Student: The target is the chemotaxis protein CheW from Solimonas, or possibly one domain of it: MSALARKTDGEFARWVCFGLGSQEYGLPILQVHEVLRPLPIEPVPGAPDIVPGVVNLRGQVVTVIDLRRYLVLPVTPIGTETRIVVVEHDGETFGLLVDRIGEVSKIALNAIKPVPTLHRQGNRYGFAGVVGRGAVLLTLLDVDALFAAMPR
The starting design is a 64-residue minibinder: PISFFQAIKLIYYVAREEAKSEEEFRKMFRFVTKAVGKEGWSEILKNFSGKSLREYLKELLKKL

The two are predicted to dock like this:
């Protein structure tokens, strides 16, 4: 009865939602370690422009990735709603700089649609899919896929 | 060759190893990253492995 287990437990996943400009995104809750207000970012001269610098998180170095720059979205100064979403990739911890944090949403797996061919950002970032949430389209990310397209 | 992210972490930990205070760490980290950035990140990453980069970074810190 594996199909029954899928229908009862595997029908939903929880996503941490966040904003980048006027766009809405989500990451699986299991891929998010924590969400922080911005720590002081130490710049790294000459780094790719998607890397504003590093932060010290309880004695550990965390490289910050500016998702707005990476996804080619409008960039505004760090403000009161700005957050750092802490994630892990290949055993390393990274901070994703986002404009605001939203709610944790319980999303039905069958509500997730493939990324449309005409999606304004295309599909080169390894988006996991899209889902409608009222008047907005939520674009779903996967940490490992996101990093697969980034500089090493 | 070492990746950009690995190099940043190495610079961070080398500066942490040498620094005796948070202020000294920031000064060392800024000094090293500025020096590497002036040389060019792609050139540095192309020319060094992790071990040889660590040795290079320690030599840079002696100039501070």
What is the site like?

Tutor: It spans CheW strands carrying Val54, Val61, Thr63, Ile65 and Phe94, the loop around Pro45, and Met150 near the chain's end. These are largely nonpolar, with polar neighbours such as Glu42, Asn56 and Glu92. Every structure and binding outcome here is computed, not measured. The starting design, our first template, has no reliable docked position.

Student: What happens with F5L and G37L, in binder helices 1 and 2?

Tutor: With the template unplaced, neither Phe5 nor Gly37 has a known partner. Predicted affinity falls. The mutant is unplaced too, so contacts offer no explanation.

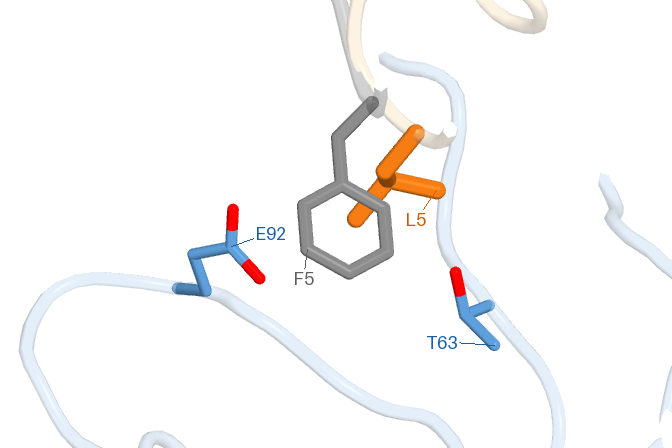
F5L near target Thr63 and Glu92, with the old binder overlaid on the new pose, the old side chain gray, the new orange and target residues blue. Here and below, any dashes link polar atoms that lie close in one sampled model; some don't hold up in repeat predictions, and the text doesn't count them.

Student: And Y13L with R16H, both in helix 1?

Tutor: Binder Tyr13 and Arg16 have no assignable contacts. Predicted binding is weaker. The swaps remove a hydroxyl and a dependable positive charge, but no interface emerges to show whether either matters.

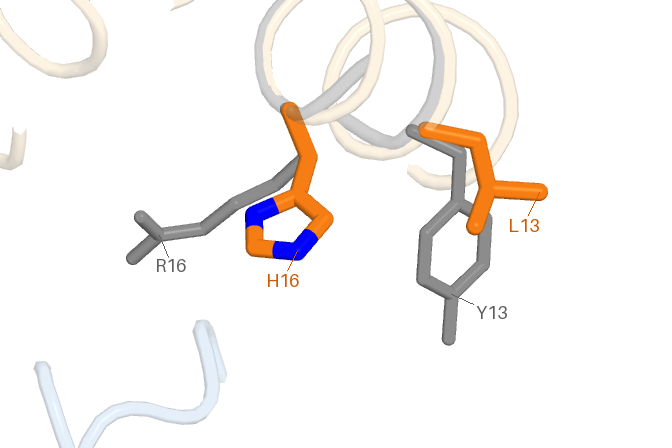
Y13L and R16H, with the old binder overlaid on the new pose and no target residue close enough to draw.

Student: What about F29L and R30E in helix 2?

Tutor: What binder Phe29 and Arg30 touch is unknown. Losing the ring and reversing the charge gives a mutant less likely to bind, by the model, and still unplaced.

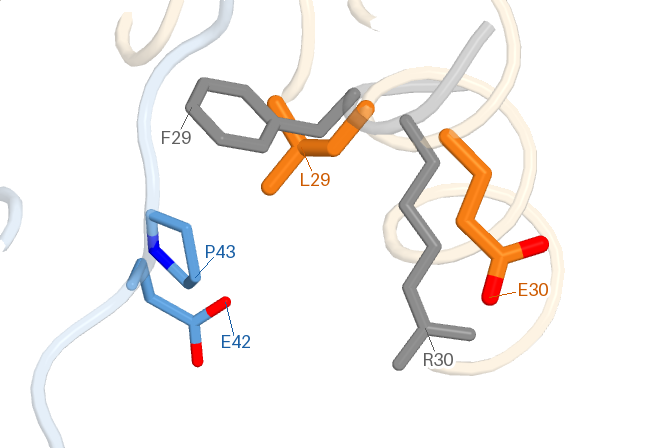
F29L and R30E near target Glu42 and Pro43, with the old binder overlaid on the new pose.

Student: Suppose we pair F4N in helix 1 with T33M in helix 2?

Tutor: Neither old residue has established partners. This mutant is predicted to bind more weakly, with no settled position. Asparagine offers less nonpolar surface than phenylalanine, though the longer methionine could equally be responsible.

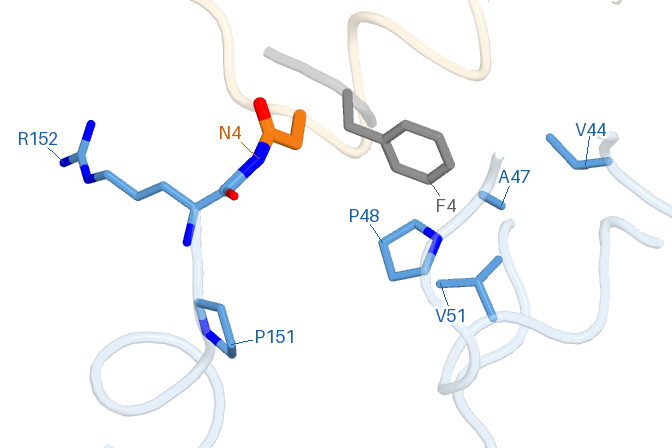
F4N near target Ala47, Pro48 and Val51.

Student: How do F4V and I8T fare, one helical turn apart?

Tutor: Binder Phe4 and Ile8 lack defined contacts. Predicted affinity drops, and docking stays uncertain. Both replacements are smaller and beta-branched, so they may weaken the helix or thin its hydrophobic face.

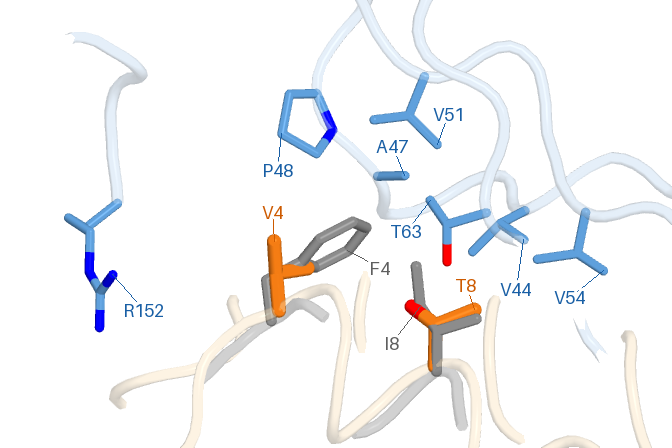
F4V and I8T near target Val44, Val51 and Val54.

Student: What of Y13M with G37V?

Tutor: Again, the old residues have no known partners. Predicted binding is about the same, and the mutant remains unplaced, so the template stays.

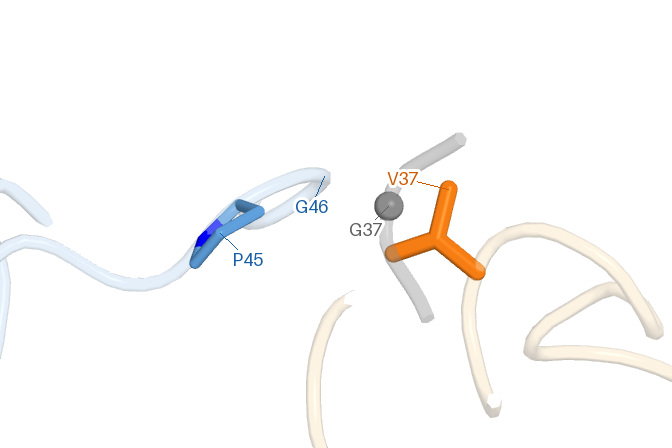
G37V near target Pro45 and Gly46.

Student: And F29I with W41S, in helices 2 and 3?

Tutor: Neither binder ring can be assigned a contact. The model makes this mutant less likely to bind and cannot place it. Removing large aromatics might cost packing, within the binder or against CheW.

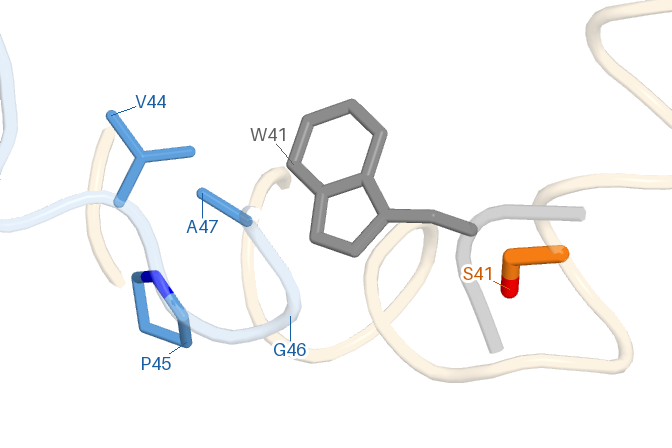
W41S near target Val44, Pro45 and Gly46.

Student: What does I8W do alongside K34H in helix 2?

Tutor: Binder Ile8 and Lys34 have no defined partners. Predicted binding weakens. No dependable complex appears, so the added bulk at 8 is only a suspect.

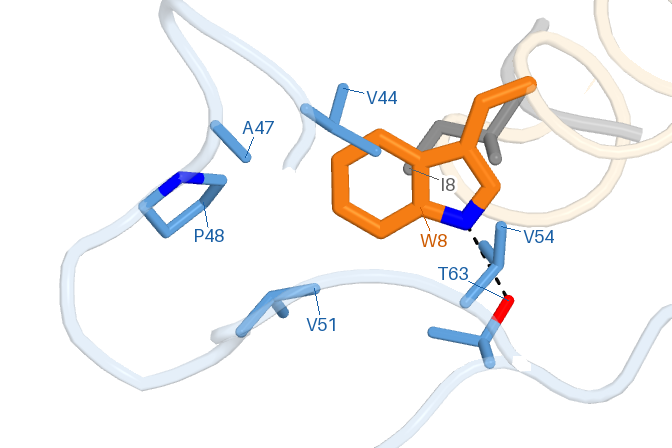
I8W near target Val44, Val54 and Thr63.

Student: How about E22F and R26Q in helix 2?

Tutor: Contacts for binder Glu22 and Arg26 are unknown. Predicted affinity hardly moves despite the lost charges. The mutant stays unplaced and is set aside.

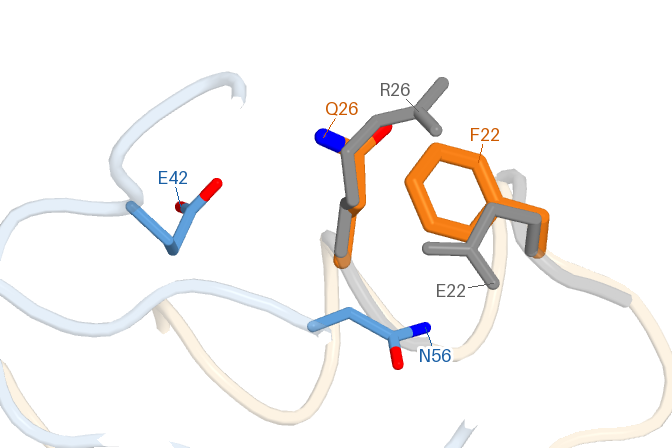
E22F and R26Q near target Glu42 and Asn56.

Student: What comes of I8L with G37A?

Tutor: Neither Ile8 nor Gly37 has an established contact. Predicted affinity rises sharply, and this becomes the template. The binder now docks clearly, its Leu8 against target Val44 and Val54, its Ala37 against target Pro45. Leucine may fit between the valines better, and both swaps generally favor helices. Their contributions cannot be separated.

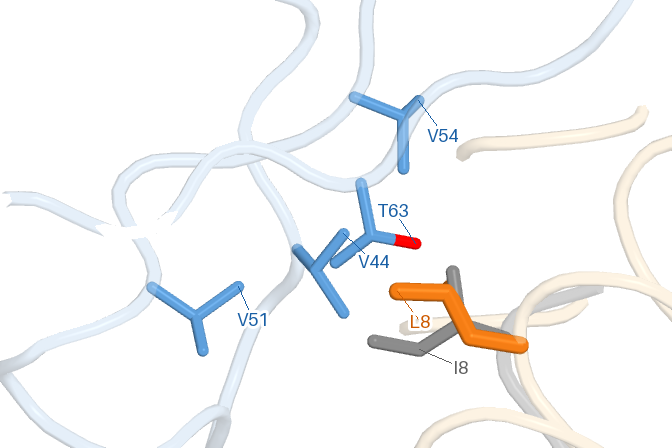
I8L near target Val44, Val54 and Thr63.

Student: From there, what about A37T and W41F?

Tutor: Binder Ala37 rests on target Pro45. Binder Trp41 lies against target Val44 and Gly46 and hydrogen-bonds to the Pro45 backbone. Predicted binding is far weaker, and the docking is lost. Phenylalanine cannot donate that hydrogen bond, and threonine may crowd the loop; either could matter.

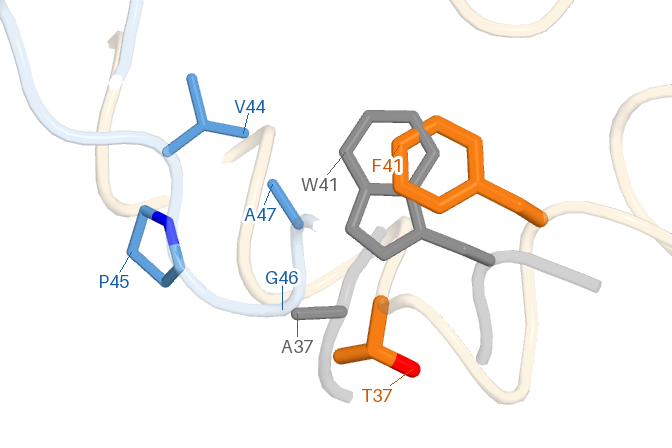
A37T and W41F near target Val44, Pro45 and Gly46.

Student: And L45V with G50A, in binder helices 3 and 4?

Tutor: Neither old residue touches CheW consistently. The mutant is predicted to bind more tightly and becomes the template. The new residues make no lasting contact either, so the interface doesn't explain it. Perhaps alanine steadies helix 4 or valine adjusts internal packing.

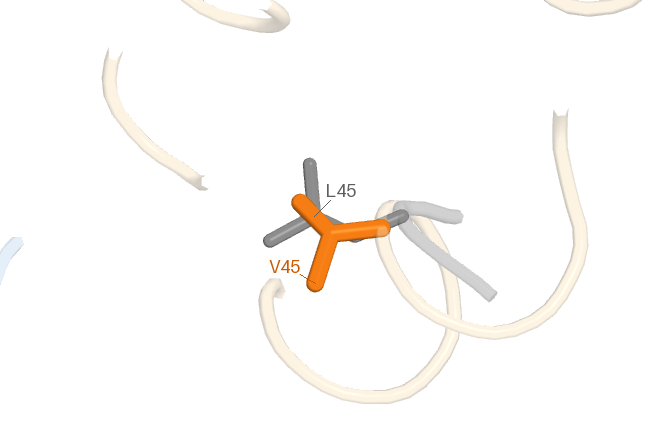
L45V, with no target residue close enough to draw.

Student: What follows from A15S in helix 1 and T33F?

Tutor: Binder Ala15 has no regular target partner, while Thr33 sits against target Val44 and Pro45. Predicted affinity falls steeply, and the binder loses its defined position. A ring may be too large beside that loop, or serine may unsettle helix 1.

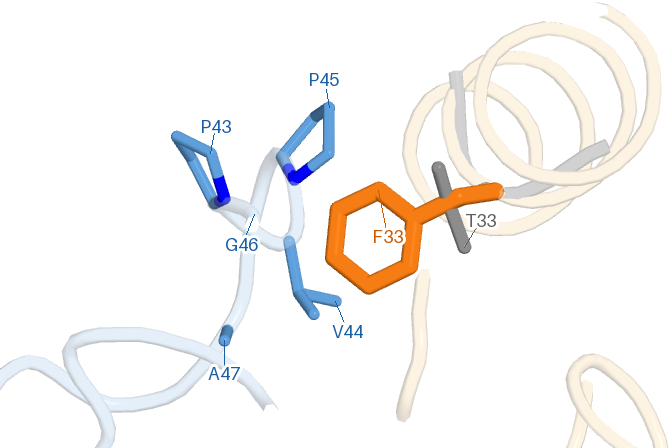
T33F near target Val44 and Pro45, with the mutant overlaid on the earlier design's pose.

Student: What about K34R with S49T, in a binder loop?

Tutor: Binder Lys34 only grazes target Pro45, and Ser49 makes no sustained contact. Predicted binding is essentially unchanged, so the template stays. The replacements behave likewise, though binder Thr33 loses target Val44. Conservative swaps at these peripheral positions seem tolerated.

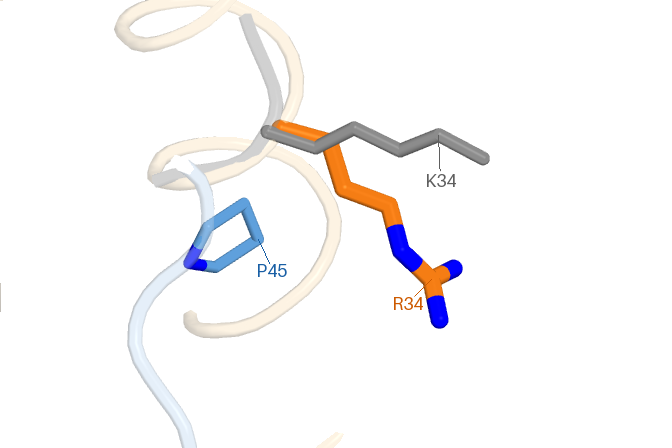
K34R near target Pro45.

Student: And R16Q with F29Y?

Tutor: Binder Arg16 brushes target Asn56, while Phe29 packs against target Glu42, Val44 and Val54. The mutant is less likely to bind, by the model. Gln16 brushes Asn56 and Gly59 of CheW. Tyr29 keeps Glu42 but loses the valines, and binder Thr33 loses Val44. A hydroxyl probably suits this nonpolar patch poorly, although R16Q may contribute.

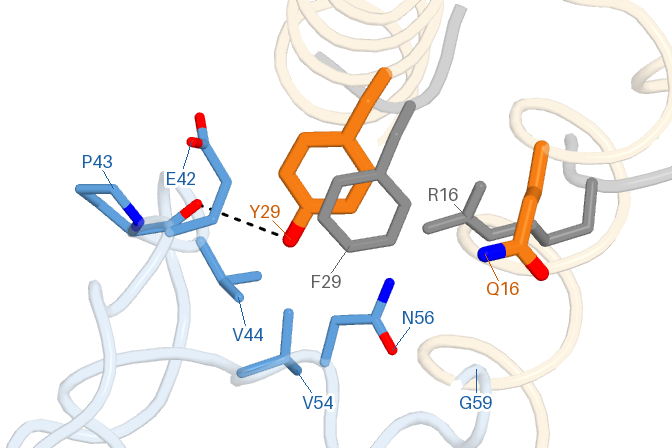
F29Y and R16Q near target Glu42, Val44, Val54 and Asn56.

Student: What if K34R is paired with F5M?

Tutor: Binder Phe5 nestles among target Thr63, Ile65, Phe94 and Met150, while Lys34 skims Pro45. The mutant is predicted to bind much more weakly and has no reliable placement. Since K34R seemed tolerated earlier, suspicion falls on F5M: a flexible chain may not fill that pocket as a flat ring does.

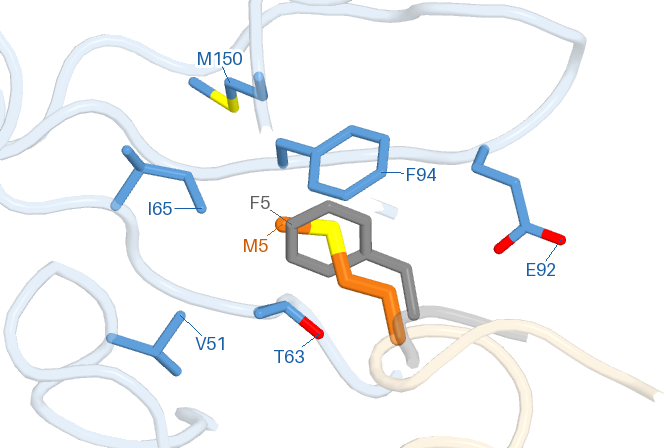
F5M near target Thr63, Ile65, Phe94 and Met150.

Student: How do L8M and K9L, neighbours in helix 1, fare?

Tutor: Binder Leu8 contacts target Val44 and Val54; Lys9 lies along target Val61 and Glu92. Predicted affinity drops heavily, and docking becomes uncertain. Methionine changes the shape offered to the valines, and leucine removes a positive charge beside an acid. Either could be the cause.

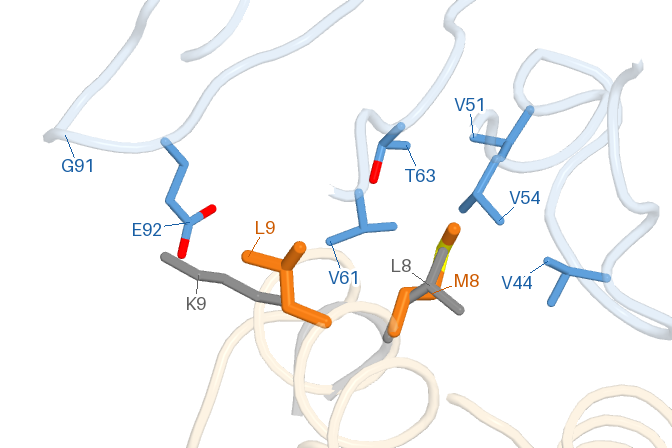
L8M and K9L near target Val44, Val54, Val61 and Glu92.

Student: What about S3T, just before helix 1, and Y12G within it?

Tutor: Binder Ser3 has no consistent partner, and Tyr12 leans on target Val61. Predicted binding is far stronger, making this the template. Thr3 meets target Arg152, while Gly12 scarcely reaches Val61. Binder Leu8 gains target Thr63, and Lys9 hydrogen-bonds to the backbones of target Val61 and Thr93. Binder Tyr13 loses Val61, and Phe29 loses Glu42. Removing the ring may let helix 1 settle closer to the strands, though S3T could share the credit.

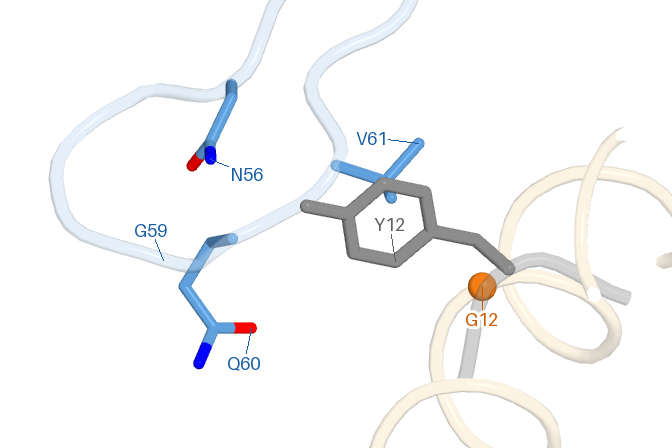
Y12G near target Asn56, Gly59 and Val61.

Student: And F5D with W41S?

Tutor: Binder Phe5 occupies the pocket by target Ile65 and Phe94, and Trp41 grips the target's Pro45 loop through packing and its hydrogen bond. This mutant is much less likely to bind, by the model, and loses its placement. Burying aspartate among nonpolar groups would be costly, and serine probably cannot span the loop.

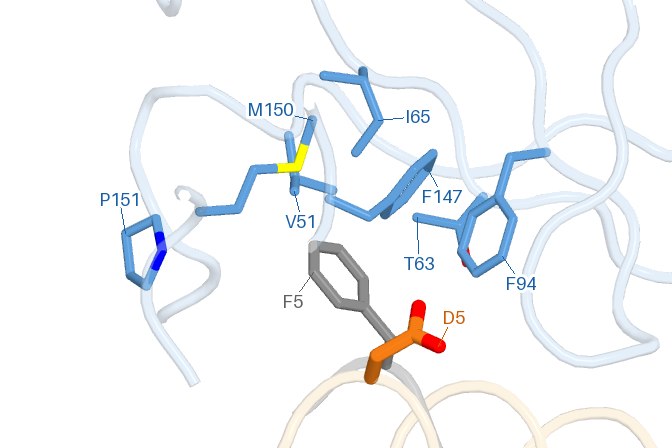
F5D near target Ile65, Phe94 and Met150, with the mutant overlaid on the earlier design's pose.

Student: Which design is best overall?

Tutor: The one carrying I8L, G37A, L45V, G50A, S3T and Y12G. Its interface is confidently modelled, and it is predicted to bind far more tightly than the start: PITFFQALKLIGYVAREEAKSEEEFRKMFRFVTKAVAKEGWSEIVKNFSAKSLREYLKELLKKL

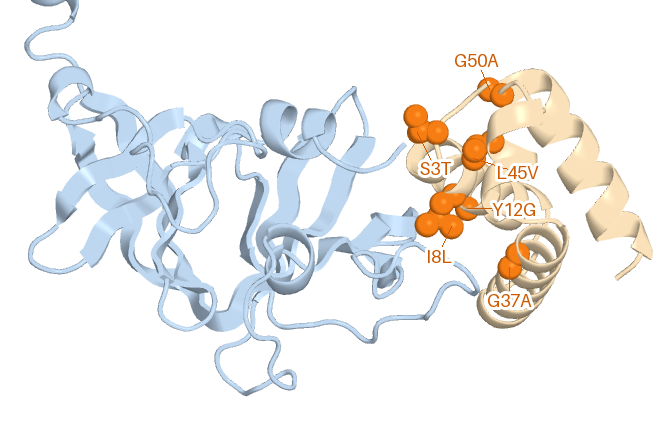
The final complex, with CheW pale blue, the binder pale orange and side chains that differ from the start as orange spheres.

Student: So what does CheW want from a binder?

Tutor: The predictions favor a hydrophobic face with well-matched shapes. Binder Phe5 fills the pocket by target Ile65 and Phe94, Leu8 and Phe29 cover target Val44 and Val54, and Phe4 meets target Ala47, Pro48 and Val51. Along the target's Pro45 loop, they favor compact binder residues, Thr33 and Ala37, beside Trp41 with its hydrogen-bond donor. They also favor glycine at binder position 12, paired with Thr3.

Polar contacts line the rim. Binder Lys9 and Arg16 bond to target backbone, Tyr13 to target Glu92 and Glu22 to target Asn56, while binder Arg30 forms a salt bridge with target Glu42.

The predictions argue against replacing the binder's rings at 4, 5, 29 or 41, adding bulk at 8, 33 or 37, or removing the positive charge at 9 or 30. Since every swap comes with a partner, these single-position lessons remain inferences.